Engineer: The site is a helical surface where glutamates crowd around a patch of methionine, leucine, valine and alanine. How does a binder cover the greasy part while accommodating all that negative charge? The target is a DUF2383 domain-containing protein from the Bacteroidota/Chlorobiota group.

Target sequence: MSSLNTLERLIEEELDAMEAHQEEEEKVGDPKLKLVFHRLAELRAQGVAALQSYLNEVRPIAEVTRQINEMF

Starting minibinder, with 74 residues and three helices: SAQELLAPLVYLQVKVRVLKKNPSDELYEKVVNEIKSTIKEVKKFEKESDDPKDKEEAGKIAAALVKLLKKVLN

Structure prediction before any mutation:
Amino acid sequence: MSSLNTLERLIEEELDAMEAHQEEEEKVGDPKLKLVFHRLAELRAQGVAALQSYLNEVRPIAEVTRQINEMF
Amino acid sequence: SAQELLAPLVYLQVKVRVLKKNPSDELYEKVVNEIKSTIKEVKKFEKESDDPKDKEEAGKIAAALVKLLKKVLN
Repeated sequence: MSSLNTLERLIEEELDAMEAHQEEEEKVGDPKLKLVFHRLAELRAQGVAALQSYLNEVRPIAEVTRQINEMF
Repeated sequence: SAQELLAPLVYLQVKVRVLKKNPSDELYEKVVNEIKSTIKEVKKFEKESDDPKDKEEAGKIAAALVKLLKKVLN
């Protein structure tokens, strides 16, 4: 079992959690709770960025940009 | 370094996912504004950086985000 495959799976799990936080931010009406979800998504984005920086030689910034463009 | 731009890009990536799953005019406008804000952040980094490699990478990122913005607005 490759530790790189494990890290990539963990990154995808973090992206899924970020998606949930941003979805909850849009749904809830209480501005304090919106801020909590906003901050949770920001913290996870920093964690994902740290993991991707560790994997820099296999997941460059250009790859993230490409993925964003392909979503549209 | 250009790695500083990665977290804002990841945040934007996920917001685009959320828009695709939950289309709405309000969220669409938020995503458009976030793309514009991210372009400004990247261009500021490019201007302020002294490292030619970081400037080149930031320029490529900005160009990709402008392309994304045009796709979203079209």

Analyst: Every structure and binding effect here is inferred by computation, not observed. Each mutant is compared with the reference, the best design so far, beginning with that minibinder.

Engineer: Take Y11F, in the binder's first helix. The tyrosine lies against target Q22, A41 and E42 and hydrogen-bonds to H38. Which way is affinity predicted to shift?

Analyst: Neither way, so the mutation is set aside. Phenylalanine loses that hydrogen bond but rests against target H38, A41, E42 and A45, suggesting that the hydroxyl is dispensable.

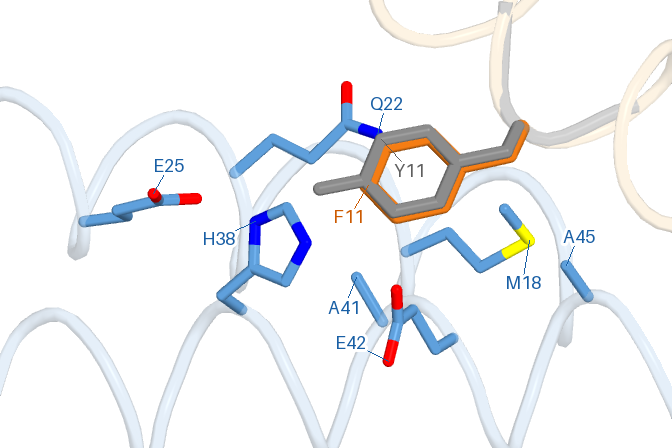
Y11F near target Q22, H38, A41 and E42, with the old side chain gray, the new one orange and target residues blue. Dashes in these pictures mark polar contacts in a single prediction; the text goes by what most predictions agree on, which may be fewer bonds.

Engineer: V18A with A64D. Binder V18 touches target E19 and E23, while A64, in the third helix, meets target T65. Can this mutant out-bind the reference?

Analyst: No, it is predicted to fall short, and no reliable bound arrangement emerges. Trimming the valine or pushing a charge against the target could each be responsible.

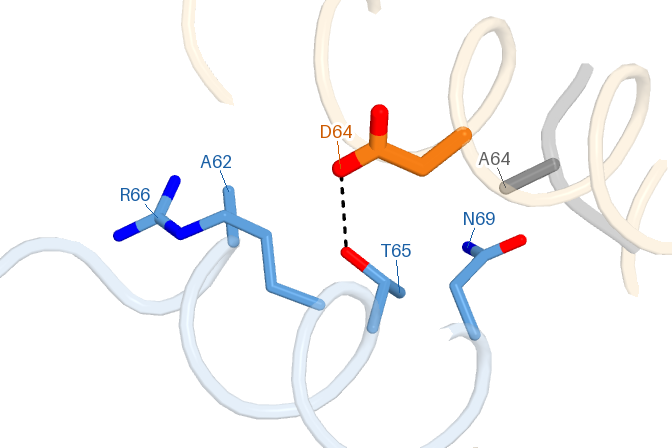
A64D with target A62, T65, R66 and N69.

Engineer: A7R with R17A. Binder A7 sits against target Q46; R17 forms a salt bridge with target E12 and touches L15 and M71. Do these disrupt association?

Analyst: Yes, association is predicted to suffer, and the binder's placement becomes uncertain. Arginine may crowd position 7, or the loss of R17's charge and reach may be the cost.

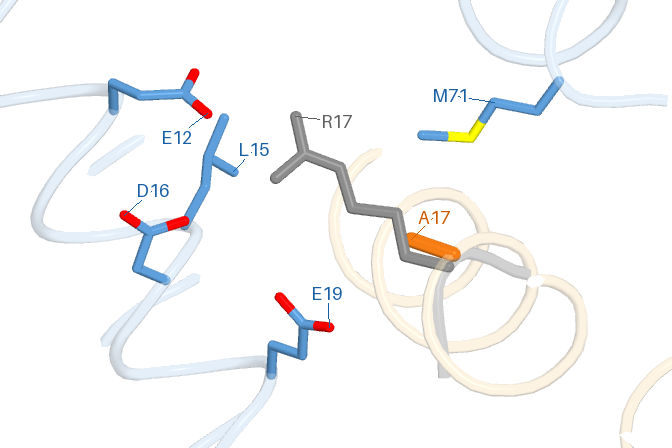
R17A laid onto the reference pose, near target E12, L15, E19 and M71.

Engineer: L9V with Y11A, shrinking the leucine that touches target I61 and removing the tyrosine ring beside target H38. Does affinity fall?

Analyst: Yes, predicted affinity decreases. There is no trustworthy complex to inspect, though both mutations plausibly take away useful contact surface.

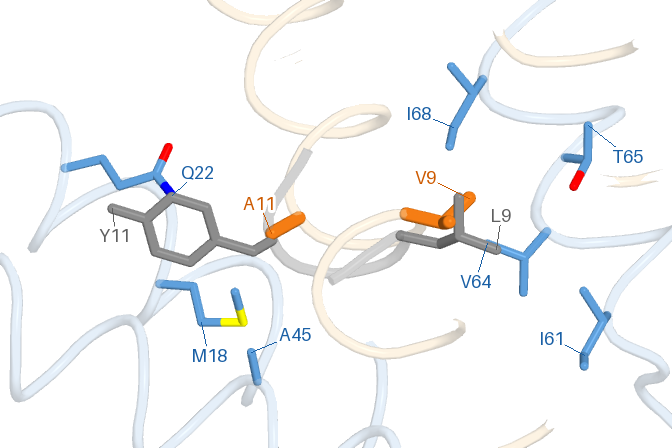
Y11A and L9V laid onto the reference pose, near target Q22, A45, I61 and V64.

Engineer: V14G with Y28K. Binder V14 presses against target M18, E19 and Q22; Y28, in the second helix, has no lasting target contact. What change in affinity is expected?

Analyst: A large predicted increase, making this the reference. G14 only grazes those residues, and K28 makes no lasting contact. The binder shifts: its K15 gains salt bridges to target E25 and E26, while its Q13 leaves target Q67 and I68 and its V16 leaves M71. Glycine usually destabilizes a helix, but here it may let the helix settle closer. Lysine's extra positive charge could also suit this acidic target, so neither mutation gets sole credit.

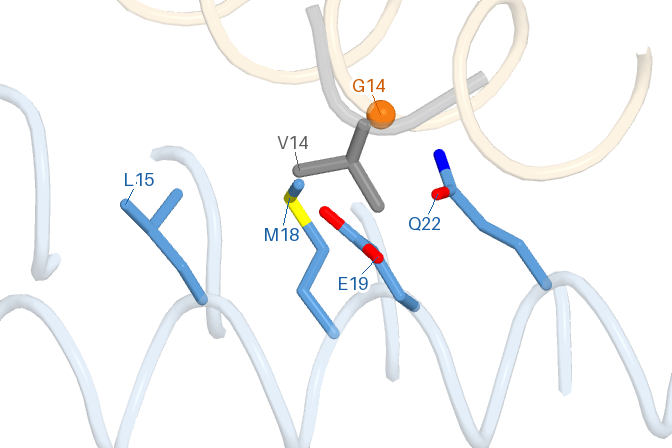
V14G with target L15, M18, E19 and Q22.

Engineer: K15Y with L27G. Besides those salt bridges, binder K15 touches target Q22, and L27 leans on target E26. Is the pair neutral for binding?

Analyst: Yes, it is predicted to be neutral, and the reference stays. G27 loses contact, but Y15 lies along target Q22 and E26 and hydrogen-bonds to E26, perhaps making up for the lost charge pairing.

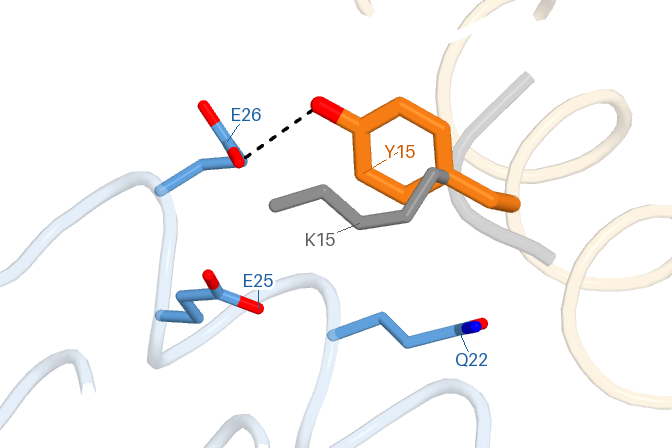
K15Y with target Q22, E25 and E26.

Engineer: Y11Q alone. The tyrosine currently covers target Q22, H38, A41 and E42. Which direction does affinity take?

Analyst: Downward, with a large predicted drop. Glutamine keeps a backbone hydrogen bond to target Q22 and touches E42 and A45, but leaves H38 and A41. Binder K15 also loses its salt bridges. Since phenylalanine is tolerated, the likely need is a broad ring, which may also position the neighboring lysine.

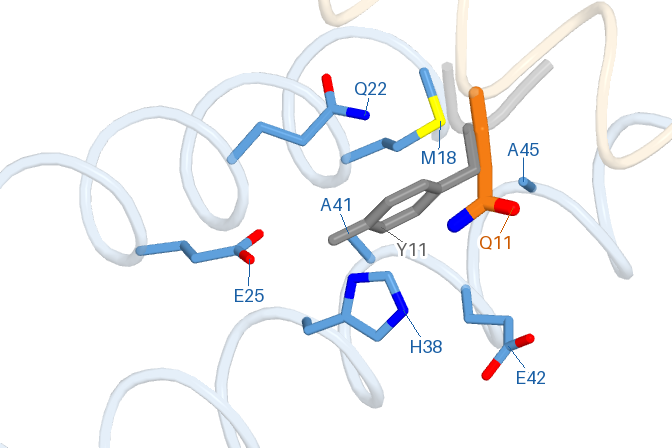
Y11Q with target Q22, H38, A41, E42 and A45.

Engineer: K15R, at the lysine that pairs with target E25 and E26. Can arginine beat the reference?

Analyst: No, the prediction is a tie, so lysine stays. Arginine retains target Q22 and the E26 salt bridge, though not E25. Another long, positive side chain apparently serves about equally well.

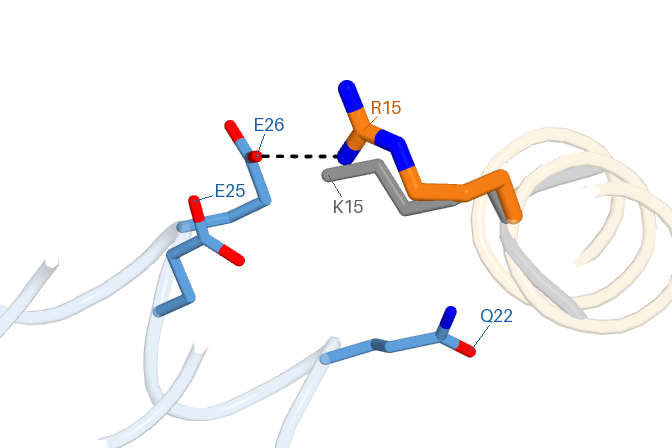
K15R with target Q22, E25 and E26.

Engineer: Q3T with K15L. Binder Q3 hydrogen-bonds to target S53, and K15 still reaches target Q22, E25 and E26. Is association disrupted?

Analyst: Yes, severely in the prediction. T3 merely brushes target S53 and I61, L15 keeps only Q22, and the binder moves. Unlike lysine, arginine or tyrosine, leucine offers the glutamates neither charge nor a hydrogen bond. That is a plausible cause, though threonine may contribute.

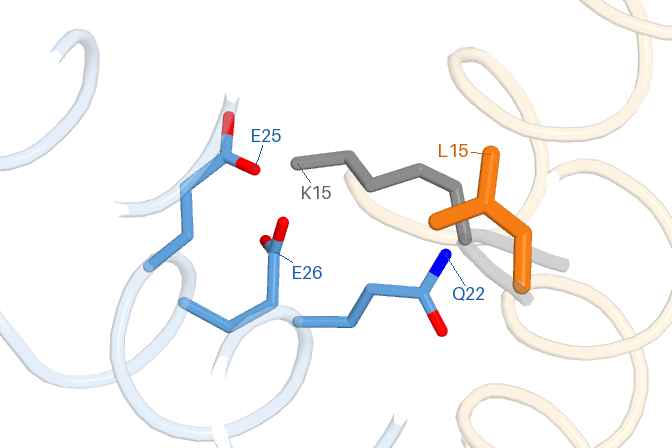
K15L with target Q22, E25 and E26.

Engineer: Q3L alone, replacing the glutamine that bonds to target S53. Does that reduce affinity?

Analyst: No, predicted affinity holds steady, and the reference is unchanged. Leucine rests on target A49 instead. The S53 bond looks replaceable, which makes its loss a less likely explanation for the previous mutant.

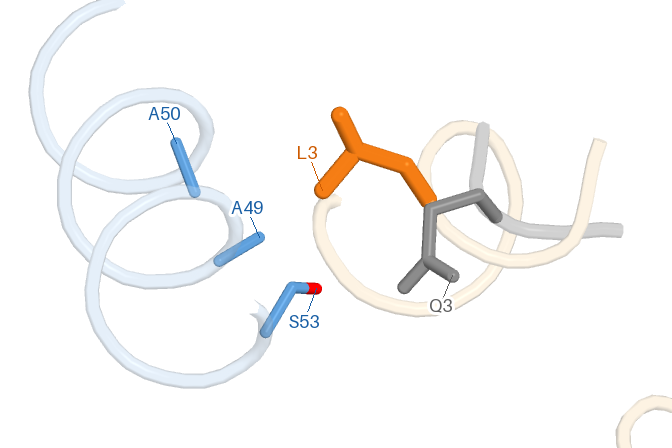
Q3L with target A49, A50 and S53.

Engineer: K21H with L27R. Binder K21 forms salt bridges with target E19 and E23, and L27 touches target E26. What is the expected change?

Analyst: None to speak of in predicted affinity, so neither is kept. H21 hardly reaches target E23, and binder K15 loses target E25, but R27 pairs with E26. Gains and losses along the acidic surface may cancel.

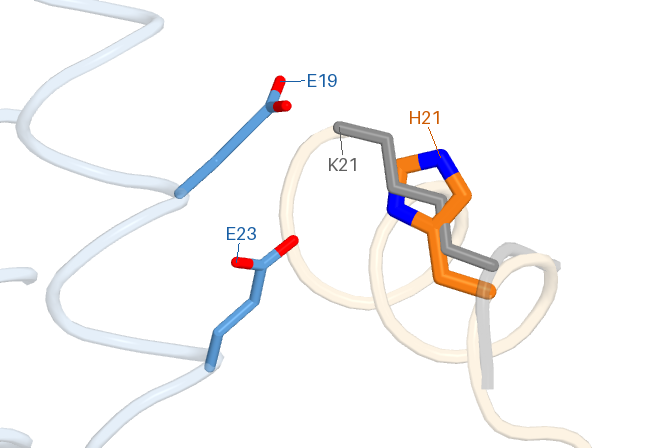
K21H with target E19 and E23.

Engineer: L6Q, where the binder's leucine lies against target A49. Is that neutral?

Analyst: No, it is predicted to be beneficial, and it joins the reference. Glutamine touches the same alanine, so the contacts don't explain the gain. A polar side chain may simply be more comfortable at this edge, near target Q52 and S53.

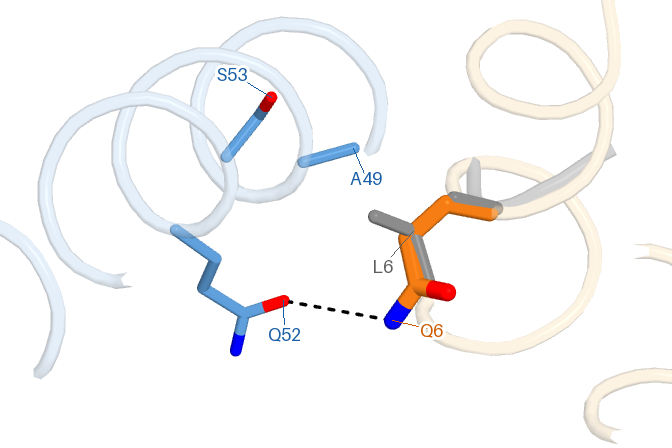
L6Q with target A49, Q52 and S53.

Engineer: Q6T with V18A. Binder Q6 touches target A49, and V18 touches target E23. Which way does affinity move?

Analyst: Sharply downward in the prediction. T6 still meets target A49, but A18 loses contact, and binder K21 loses its salt bridge to target E19. Both mutants containing V18A fare worse, hinting that valine supports this end of the helix, although neither isolates it.

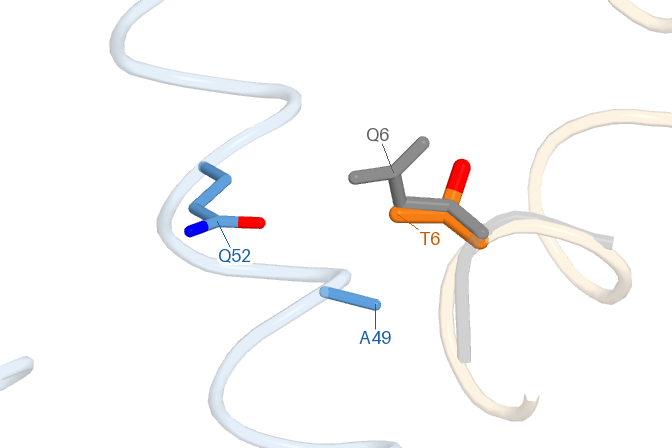
Q6T with target A49 and Q52.

Engineer: K15R with L27K. Both original residues meet target E26, and K15 also reaches Q22 and E25. Can this mutant out-bind the reference?

Analyst: No, it is predicted to tie and is set aside. R15 stays against target Q22 without its salt bridges, while K27 pairs with E26. It may matter little which binder position supplies that charge.

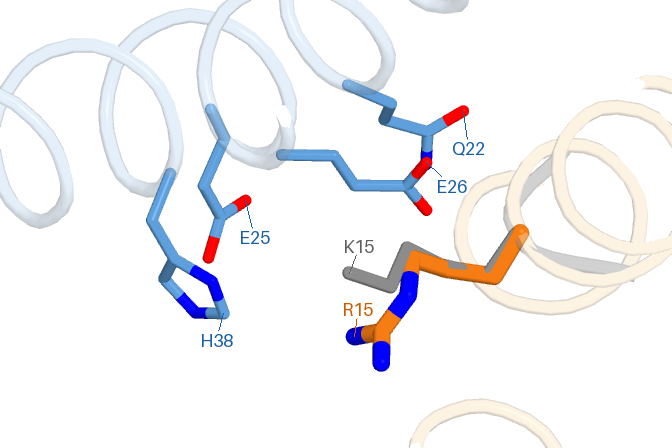
K15R with target Q22, E25, E26 and H38.

Engineer: V10I with Y11F. Binder V10 sits among target M18, A45 and V48; Y11 covers target Q22, H38, A41 and E42. Do they disrupt association?

Analyst: No, association is predicted to improve, and both enter the reference. I10 keeps valine's partners and adds target A49, which binder Q6 now leaves. F11 stays against target H38, A41 and E42. Fuller coverage of the hydrophobic patch is a likely reason, since Y11F alone is neutral, but that comparison uses the starting design and doesn't isolate isoleucine here.

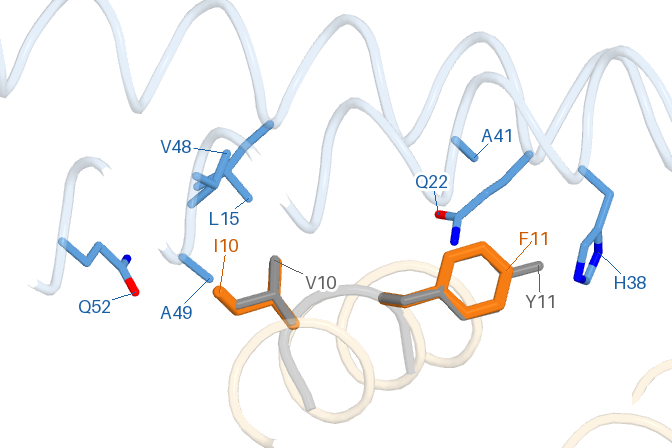
Y11F and V10I with target H38, A41, V48 and A49.

Engineer: A7R with G14W. Binder A7 meets target A45 and Q46, and G14 skims target M18, E19 and Q22. Is affinity reduced?

Analyst: Yes, predicted affinity falls steeply, with no dependable bound arrangement. Tryptophan probably cannot fit where glycine allows a close approach. However, A7R also appears in an earlier weaker mutant, so either position could be overcrowded.

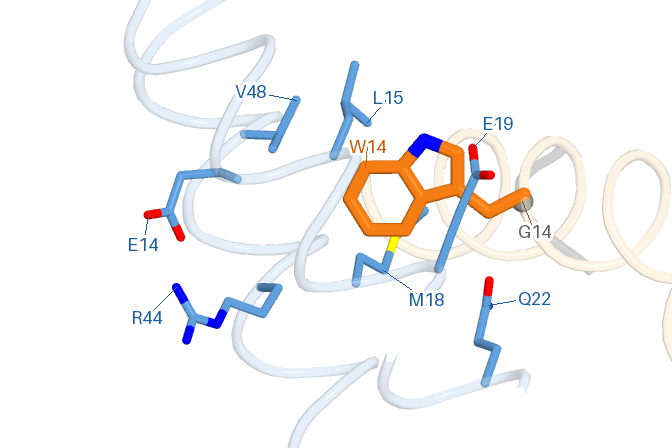
G14W laid onto the reference pose, near target L15, M18, E19 and Q22.

Engineer: K30E with E56A. Binder K30, in the second helix, pairs with target E26; E56, in the third, has no lasting target contact. What change is expected?

Analyst: A large decrease in predicted affinity. E30 ends up near the like-charged target E25, while A56 remains out of contact. The binder shifts, and despite new contacts elsewhere, K15 loses target E26 and K21 loses target E23. Repulsion is the natural inference, though an effect of E56A on the binder's fold remains possible.

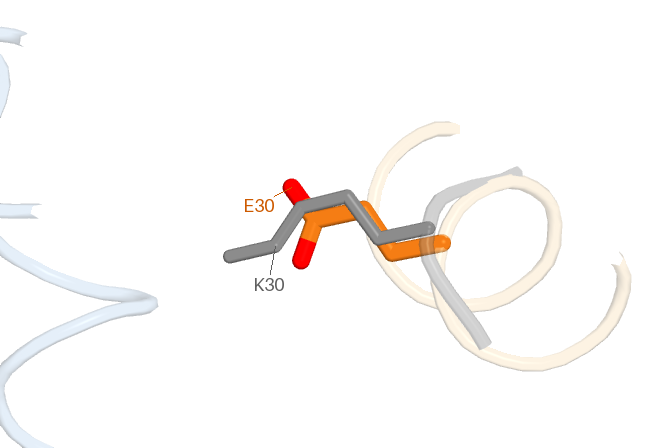
K30E with the old binder laid onto the new pose and no target residue close enough to draw.

Engineer: K15R with V16A. Binder K15 engages target Q22, E25 and E26, while V16 now has no persistent partner on the target. Is this neutral?

Analyst: Yes, neutral by prediction, so the reference stands. R15 reproduces lysine's contacts, A16 stays clear, and binder K30 gains a salt bridge to target E25. An added charge pair need not bring a predicted benefit, perhaps because water competes for it.

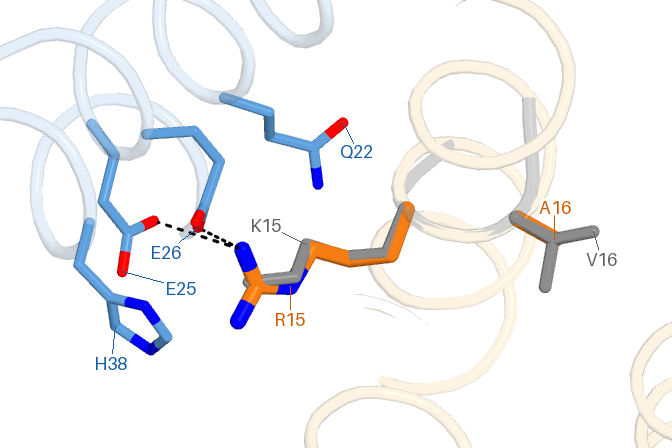
K15R and V16A with target Q22, E25, E26 and H38.

Engineer: V16A with S37D, in the binder's first and second helices. Neither residue holds a contact with the target. Which way does affinity shift?

Analyst: Neither way in the prediction, and neither mutation is kept. Both replacements remain out of contact, which probably explains why even an added negative charge is tolerated.

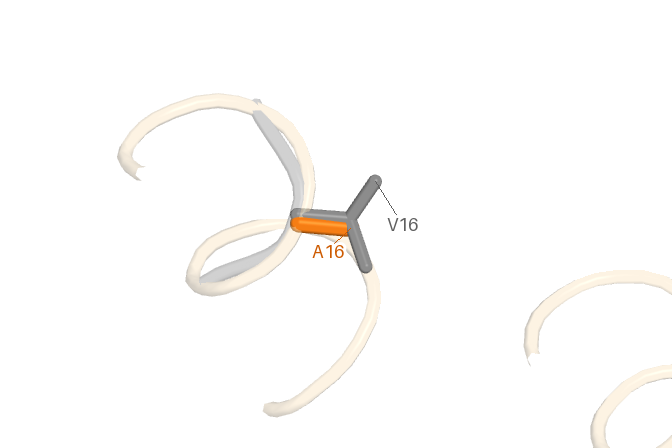
V16A, with no target residue close enough to draw.

Engineer: Which design is best overall?

Analyst: The one carrying L6Q, V10I, Y11F, V14G and Y28K. It is predicted to bind far better than the start, with a confidently modelled interface.

Its sequence is: SAQELQAPLIFLQGKVRVLKKNPSDELKEKVVNEIKSTIKEVKKFEKESDDPKDKEEAGKIAAALVKLLKKVLN

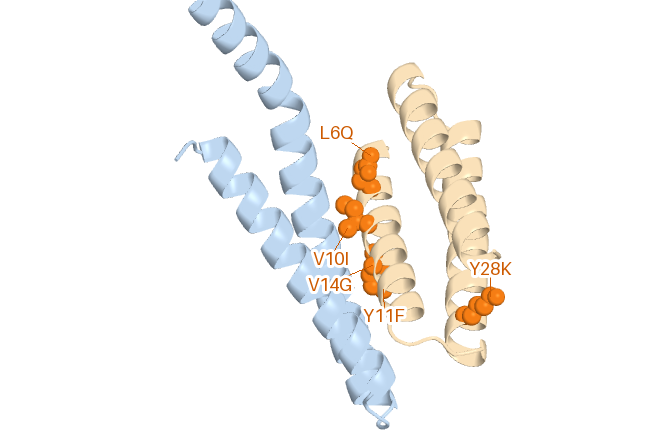
The final complex, with the target pale blue, the binder pale orange and side chains that differ from the start as orange spheres.

Engineer: So what does this target want from a binder?

Analyst: The predictions favor a first helix that fits closely: a branched hydrophobic residue at binder position 10 against target M18, A45, V48 and A49, and an aromatic ring at 11 over H38, A41 and E42. They favor glutamine over leucine at 6. Alanine at 7, glycine at 14 and valine at 18 also look preferable, though that evidence comes from paired mutations.

Around this core, they favor positive side chains facing the glutamates: binder K15 toward target E25 and E26, R17 toward E19, K21 toward E19 and E23, and K30 toward E26. Individual salt bridges appear exchangeable, and position 15 also accepts arginine or a hydrogen-bonding tyrosine. The changes to avoid, on these predictions, are removing the ring at 11 and, less certainly, adding bulk at 7 or 14, trimming 18, putting leucine at 15, or placing an acid at 30 opposite the target's own.